User: What surface does this 79-residue minibinder cover on its target, bacterial holo-[acyl-carrier-protein] synthase?

Target: MIHGIGIDMVAVSRMRDNIDQYGNNFASKILNDHELKEYESVSSPAHYLAKHFAAKEALTKALGTGFRDGISLKNISIHHETSGQPRIVCDGKTREIMSSIGIVSCHLSLSDEKDYAYACVVLEKTHAAGH

Starting binder: GSEEFAVARELLAELEGLGIIIFAREDDEEIVATIFLDDDEPDVTADIVREVLAEFVDRGYDVEAYEQEDHIAVIIRKR

Structure prediction before any mutation:
Amino acid sequence: MIHGIGIDMVAVSRMRDNIDQYGNNFASKILNDHELKEYESVSSPAHYLAKHFAAKEALTKALGTGFRDGISLKNISIHHETSGQPRIVCDGKTREIMSSIGIVSCHLSLSDEKDYAYACVVLEKTHAAGH
Amino acid sequence: GSEEFAVARELLAELEGLGIIIFAREDDEEIVATIFLDDDEPDVTADIVREVLAEFVDRGYDVEAYEQEDHIAVIIRKR
Repeated sequence: MIHGIGIDMVAVSRMRDNIDQYGNNFASKILNDHELKEYESVSSPAHYLAKHFAAKEALTKALGTGFRDGISLKNISIHHETSGQPRIVCDGKTREIMSSIGIVSCHLSLSDEKDYAYACVVLEKTHAAGH
Repeated sequence: GSEEFAVARELLAELEGLGIIIFAREDDEEIVATIFLDDDEPDVTADIVREVLAEFVDRGYDVEAYEQEDHIAVIIRKR
């Protein structure tokens, strides 16, 4: 049973401009410590930030919450499977909220091109246990 | 509606001009913004943001604001 769907699109130029203006202070607002380590070695920091921010925004849209009530950019991580397929990993308050409403699956699709990154998130919940 | 949010964009740009990091998105119905608090003086940033949020309301927008530990989450809609 689908709980919610979220989609978000982020202009890469916006990320690039903020990196140019604020440096790693900007990246540290979006990325948690695990993601920051990966960020240090990526070929395009602006695309990396755009994809990660889009995914985190799409998740909060699918939840219907935004970044409030303890849900933050820091307790949402984007990981990659050995196949290269991305997935969302939540901890802290975000994981607690997702569990309390009965979310059992989180699906993520990421795409980017020269000018934009976009993410689509689909959340599934149980029919009976989600009450 | 990009013209309906022209004033809202100017107000957000004023915050950015003060060195406040903002990530905002806009569609036809709303602007959704994440306004980051200063690492060292978060209360000073929050006070400035609250004053500007009051200006959004004075200019005829509906504003939802949610203060979090390191940012203020804001939704701005046409009234």

Model: It covers a largely helical face and nearby loops, where target Tyr22, Phe26, Phe53 and Leu73 lie among the charged Lys29, Glu57, Lys61 and Arg68. Every structure and effect described here is computed, not measured. Each mutant is built on and compared with the best design so far, the reference.

User: How does Ile21Tyr/Ile22Tyr affect the bound state?

Model: It is predicted to be destabilised. Binder Ile21 rests against target Tyr22, Phe26 and Lys29, while binder Ile22 only grazes target Arg14. Tyrosines may crowd this patch, but the mutant has no reliable pose to show it.

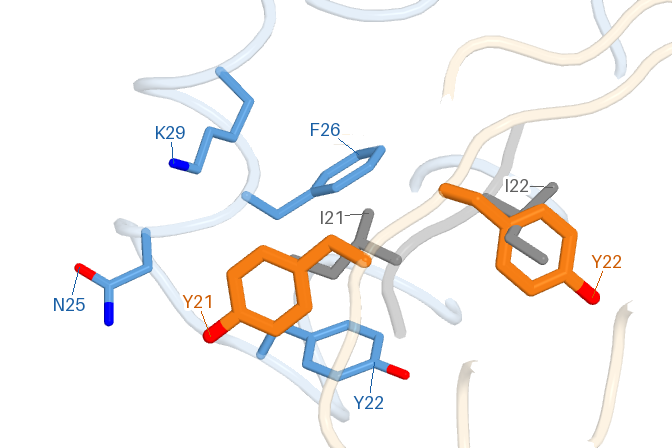
Ile21Tyr/Ile22Tyr, with old side chains gray, new ones orange, and target Tyr22, Asn25, Phe26 and Lys29 blue. Here and below, any dashes link polar atoms that lie close in one sampled model; some don't hold up in repeat predictions, and the text doesn't count them.

User: Is complex formation favoured or disfavoured by Leu37Glu?

Model: Neither, by prediction, so the reference stays. Binder Leu37 hydrogen-bonds to target Lys29 through its backbone, which glutamate could also do, though the mutant's placement is uncertain.

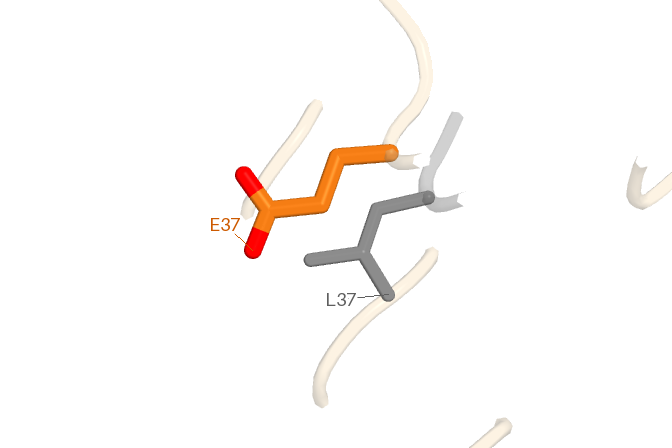
Leu37Glu on the binder, with no target residue near enough to draw.

User: Would Ile21Lys/Arg25Leu disrupt binding?

Model: Yes, predicted binding is weaker. Binder Arg25 can no longer form its salt bridge with target Glu57, and lysine puts a positive charge where isoleucine meets target Lys29. Either could hurt, and no dependable pose emerges.

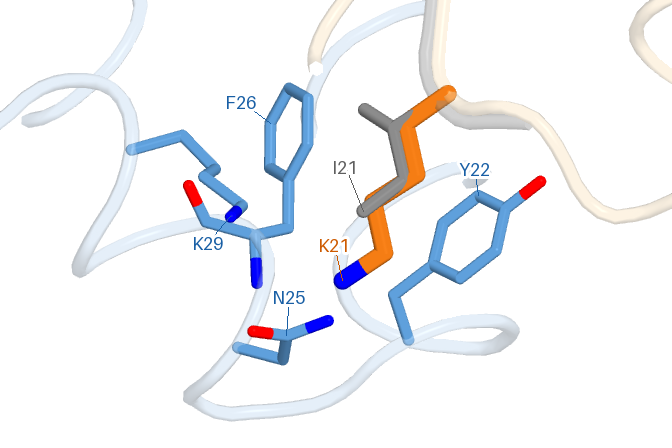
Ile21Lys laid onto the earlier pose, with target Tyr22, Asn25, Phe26 and Lys29.

User: Should Ile21Tyr/Asp39Tyr bind worse than the reference?

Model: Yes, it is expected to bind worse. It replaces both the packed isoleucine and the binder aspartate that pairs with target Lys29. Where the tyrosines settle is unclear, and neither can be blamed alone.

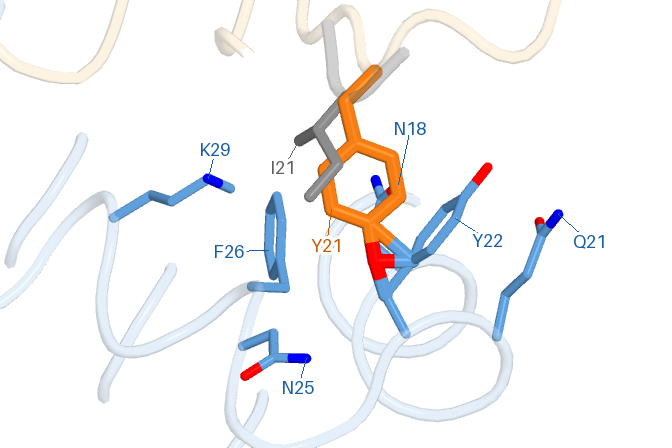
Ile21Tyr with target Asn18, Gln21, Tyr22, Asn25, Phe26 and Lys29.

User: Is binding gained or reduced with Leu37Asp/Asp39Glu?

Model: Reduced, in the prediction. This binder loop holds target Lys29 through the backbone of Leu37 and the charge of Asp39. The mutant remains acidic there, so reach or loop shape may matter, though it lacks a trustworthy pose.

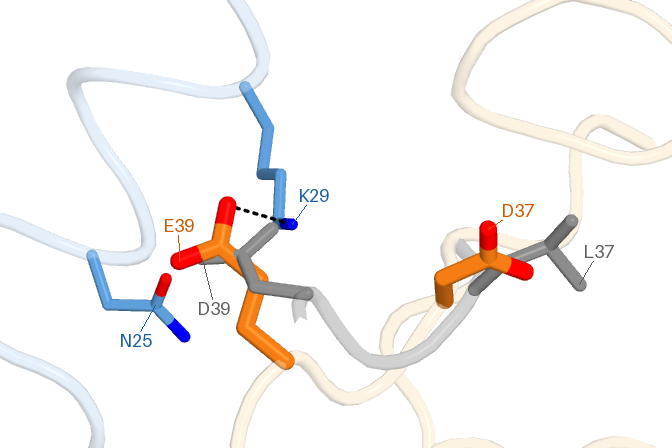
Leu37Asp/Asp39Glu with target Asn25 and Lys29.

User: How does Val32Glu alter recognition of the target?

Model: Predicted recognition improves greatly, and this becomes the reference. Valine makes no steady contact, whereas glutamate lies near target Asp8, a like charge that cannot explain the gain. The benefit may come from a shift in pose: binder Glu16 now hydrogen-bonds to target Tyr22, the binder's Ile22 backbone bonds to target Asn18, and binder Ile21 meets target Asn25. Some contacts with target Arg68 and Asp69 are lost.

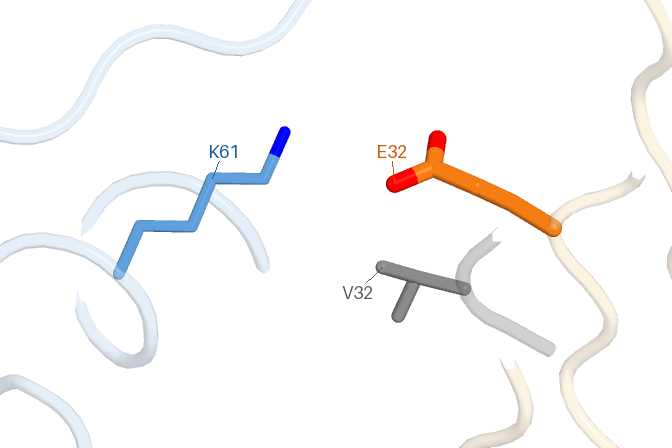
Val32Glu with target Lys61.

User: What does Val44Glu/Glu69Thr do to the bound state?

Model: It is stabilised in the model, and both edits carry forward. Binder Thr69 keeps the backbone pairing with target Ile71 and the contact with Ser72, and adds a hydrogen bond to the target's Gly70 backbone. A short polar side chain may suit this loop. Binder position 44 makes no steady contact either way, but its contribution cannot be excluded.

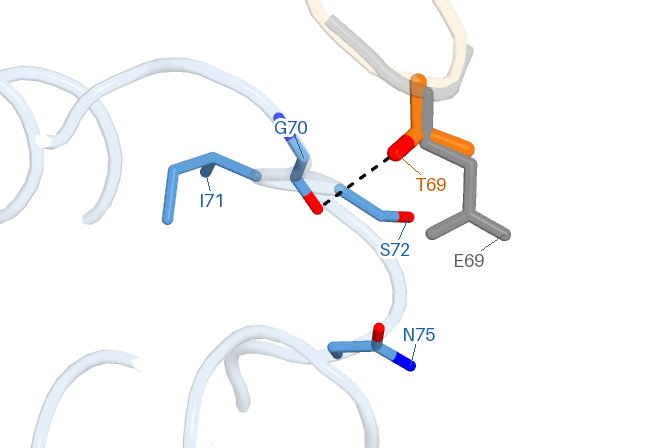
Glu69Thr with target Gly70, Ile71, Ser72 and Asn75.

User: Does Glu16Ile/Gln68Trp favour or disfavour the complex?

Model: The complex is predicted to be disfavoured. Isoleucine loses the hydrogen bond to target Tyr22 and only brushes it and Gln21. Tryptophan keeps glutamine's contacts with target Arg68 and Ile71 and adds Thr60. The lost bond may outweigh the added packing, or the large ring may fit poorly.

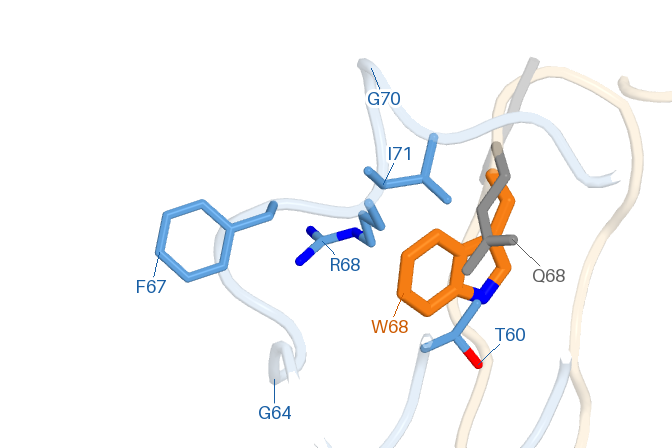
Gln68Trp with target Thr60, Gly64, Phe67, Arg68, Gly70 and Ile71.

User: Would Phe36Leu disrupt binding?

Model: Yes, severely, according to the prediction. Binder Phe36 lies against target Lys29, Ile30 and Leu73, and with leucine the binder cannot be placed reliably. Both residues are hydrophobic, so the ring's size and flat face probably matter.

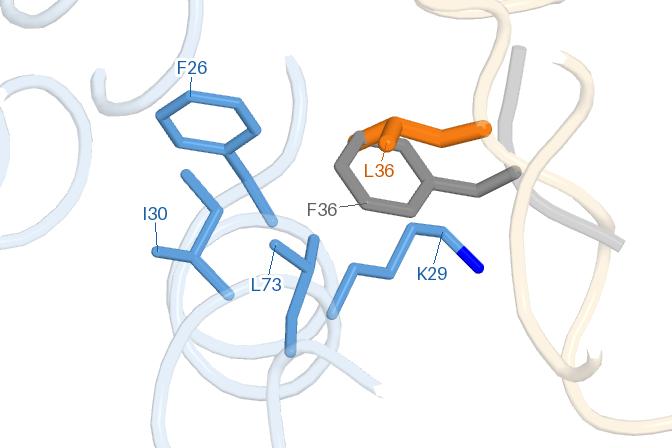
Phe36Leu with target Phe26, Lys29, Ile30 and Leu73.

User: Is Glu16Gln/Glu32Val expected to bind worse than the reference?

Model: Yes, its predicted binding is worse. Binder Gln16 preserves the hydrogen bond to target Tyr22. Valine removes the like-charge pairing with target Asp8, yet binder Arg25 loses its salt bridge to that aspartate and its bond to the target's Met9 backbone, leaning on target Arg14 instead. Binder Glu32 may therefore help position the arginine.

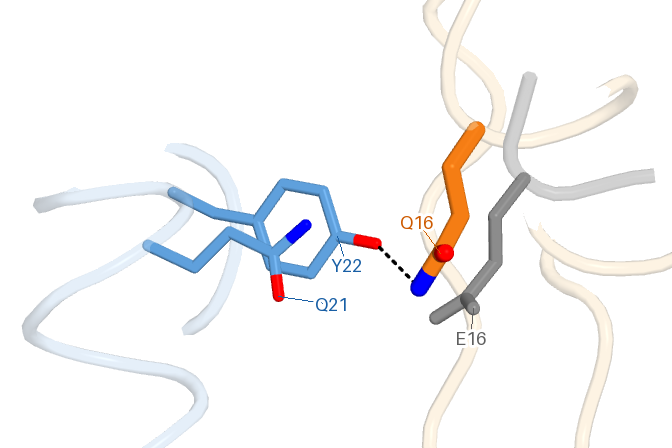
Glu16Gln with target Gln21 and Tyr22.

User: Does binding rise or fall with Glu16Val/Ile20Leu?

Model: Modelled binding falls. Valine cannot keep the hydrogen bond to target Tyr22, while binder position 20 hardly reaches that tyrosine with either side chain. As with isoleucine at binder position 16, the missing polar group is a plausible cause.

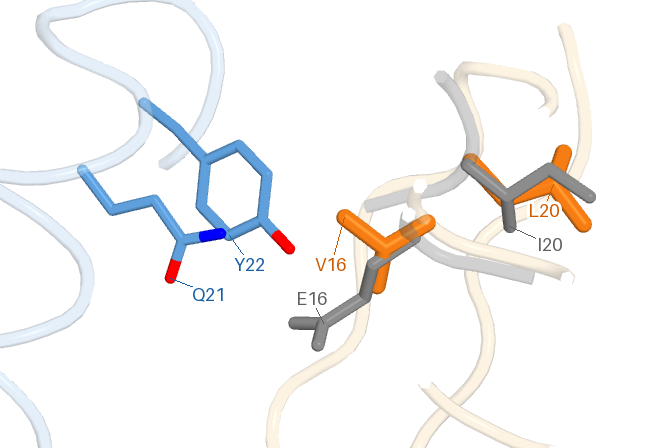
Glu16Val/Ile20Leu with target Gln21 and Tyr22.

User: How does Phe23Ala change recognition?

Model: Predicted recognition worsens sharply. Binder Phe23 nestles among target Val10, Arg14, Met15, Phe26 and Phe53. Alanine's methyl group would leave this mostly hydrophobic pocket unfilled, which likely explains why no convincing pose remains.

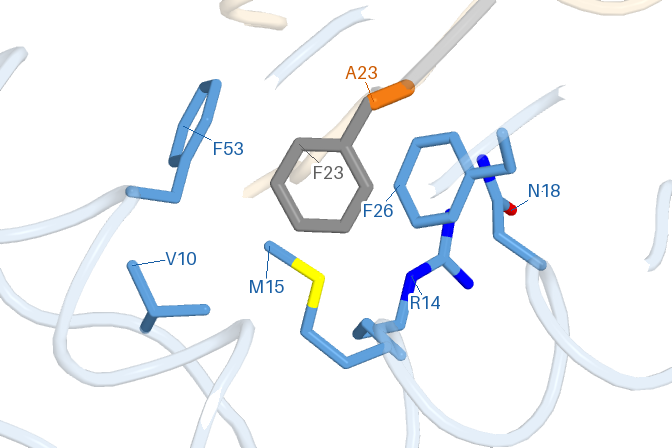
Phe23Ala laid onto the earlier pose, with target Val10, Arg14, Met15, Asn18, Phe26 and Phe53.

User: What is the impact of Ala24Val/Gln68Glu on the bound state?

Model: It is strongly destabilised in the model. Binder position 24 loses its backbone hydrogen bond to target Arg14. Binder Glu68 leaves target Ile71 and bonds to the backbone of target Asp69 and Gly70, close to the aspartate's like charge. The pose shifts, also breaking the bonds to target Tyr22 and Asn18. Valine's bulk, charge repulsion or both could be responsible.

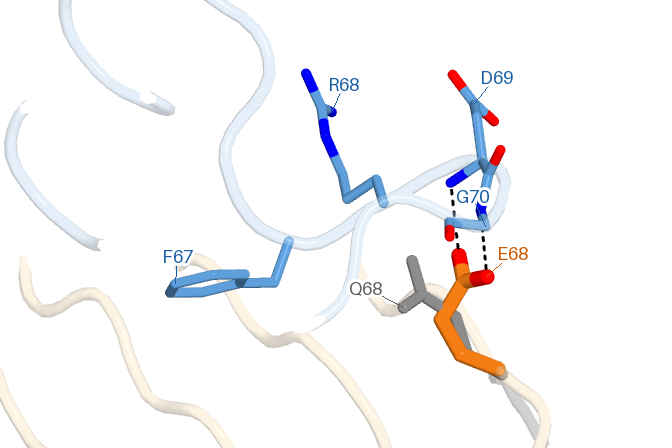
Gln68Glu with target Phe67, Arg68, Asp69 and Gly70, the old binder laid onto the new pose.

User: Is complex formation favoured or disfavoured by Phe36Met/Asp70Leu?

Model: Disfavoured, by prediction. The binder adopts a different pose, where methionine only skims target Lys29, Phe53 and Leu73. Binder Leu70 trades aspartate's hydrogen bond to target Ser72 for packing against target Lys56, Glu57, Thr60 and Leu73, plus a backbone bond to Glu57. These apparently fail to replace the ring and the polar contact.

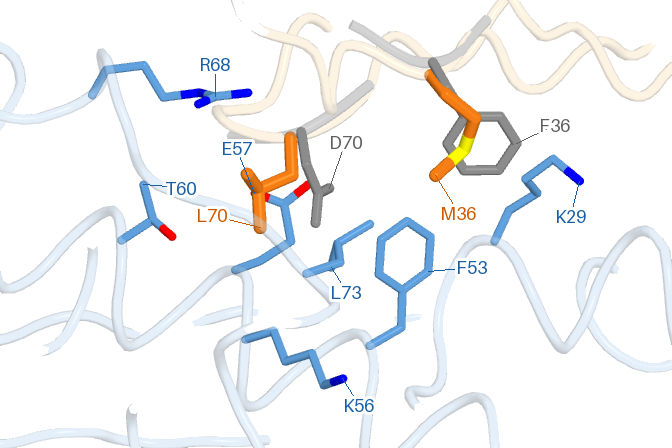
Phe36Met/Asp70Leu with target Lys29, Phe53, Lys56, Glu57, Thr60 and Leu73, the old binder laid onto the new pose.

User: Would Glu3Pro/Gln68Phe disrupt binding?

Model: No, it enhances predicted binding and becomes the reference. Binder Phe68 keeps contact with target Arg68 and Ile71 and adds Thr60. Elsewhere, binder Ile21 gains target Phe26, and binder Asp39 forms a salt bridge with target Lys74. Tryptophan reaches the same residues as Phe68, so that earlier mutant may suffer from its accompanying edit or its larger ring. Binder position 3 has no steady contact before or after, but neither edit is tested alone.

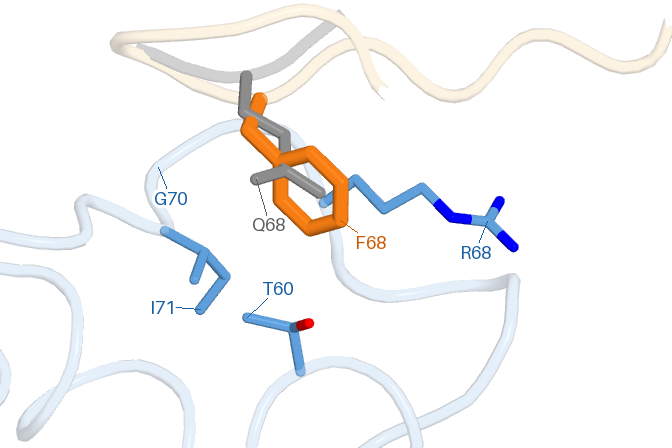
Gln68Phe with target Thr60, Arg68, Gly70 and Ile71.

User: Should Ile20Phe/Asp47Glu bind worse than the reference?

Model: No, it is expected to bind about the same, and is not kept. Binder position 20 still only grazes target Tyr22, and binder position 47 swaps one acid for another without engaging the target.

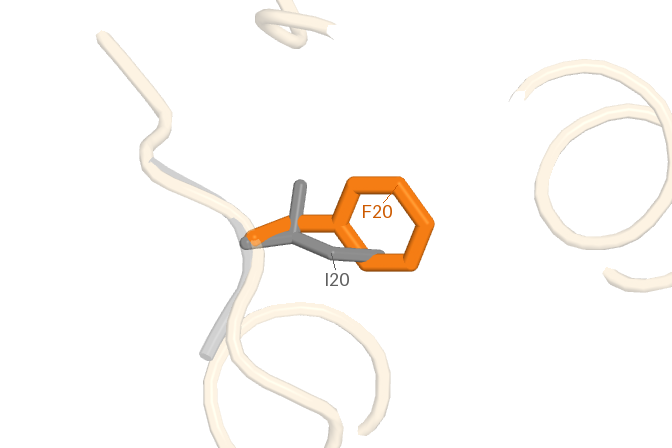
Ile20Phe on the binder, with no target residue within drawing range.

User: Is binding gained or reduced with Glu30Gln?

Model: Neither; computed binding is essentially unchanged, so the reference stays. This binder strand position has no lasting target contact in either form, so its charge seems to matter little.

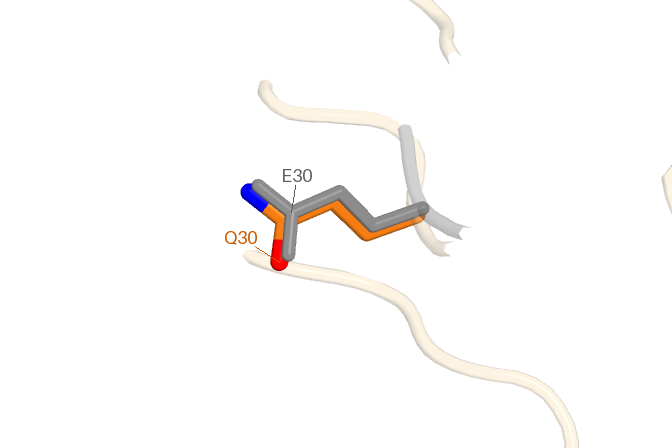
Glu30Gln on the binder, with no target residue close enough to show.

User: How does Ile20Phe/Arg59Glu alter recognition?

Model: Predicted recognition is about the same, and neither edit carries forward. The ring again scarcely meets target Tyr22, and the charge reversal falls on a binder helix position with no steady target contact.

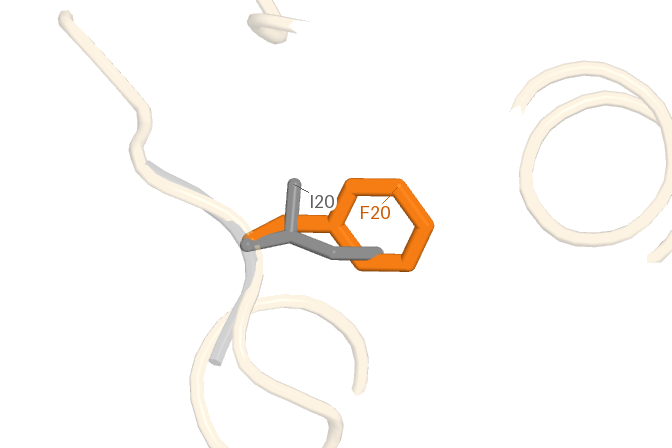
Ile20Phe on the binder, with no target residue near enough to appear.

User: How does Ile21Thr affect the bound state?

Model: It is predicted to be greatly destabilised. Threonine still touches target Tyr22, Phe26 and Lys29 but loses Asn25, and the salt bridge from binder Asp39 to target Lys74 disappears. These modest changes only partly explain so large a drop; a smaller, polar side chain probably covers the aromatic patch poorly.

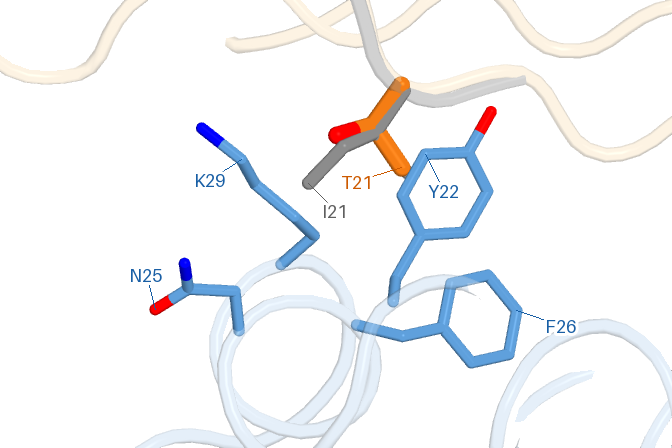
Ile21Thr with target Tyr22, Asn25, Phe26 and Lys29.

User: Which design is best overall?

Model: The one carrying Glu3Pro/Val32Glu/Val44Glu/Gln68Phe/Glu69Thr, which is predicted to bind far better than the start.

Final binder: GSPEFAVARELLAELEGLGIIIFAREDDEEIEATIFLDDDEPDETADIVREVLAEFVDRGYDVEAYEFTDHIAVIIRKR

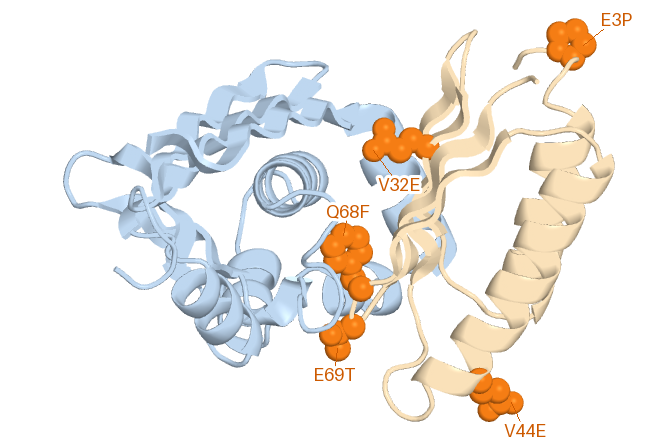
The final complex, with the target pale blue, the binder pale orange and side chains that differ from the start as orange spheres.

User: What does this target want from a binder?

Model: The predictions favour a hydrophobic centre: binder Phe23 in the pocket around target Val10, Met15 and Phe53, binder Phe36 against target Phe26, Lys29 and Ile30, and binder Ile21 on target Tyr22 and Phe26. Each suffers badly when replaced by the smaller residue tried alone there.

Around that centre, they favour binder Glu32, the one isolated improvement, which in the final complex pairs with target Lys61 while binder Arg25 pairs with target Asp8. Paired edits lend less certain support to a hydrogen-bonding side chain at binder position 16, to binder Asp39 bridging target Lys29 and Lys74, and to binder Phe68, Thr69 and Asp70 along the target stretch from Arg68 to Leu73.

They argue against tyrosine or lysine at binder position 21, added bulk at 24 and an acid at 68, although each is seen only alongside another edit. The edits tried at binder positions 20, 30, 47 and 59 offer no predicted gain.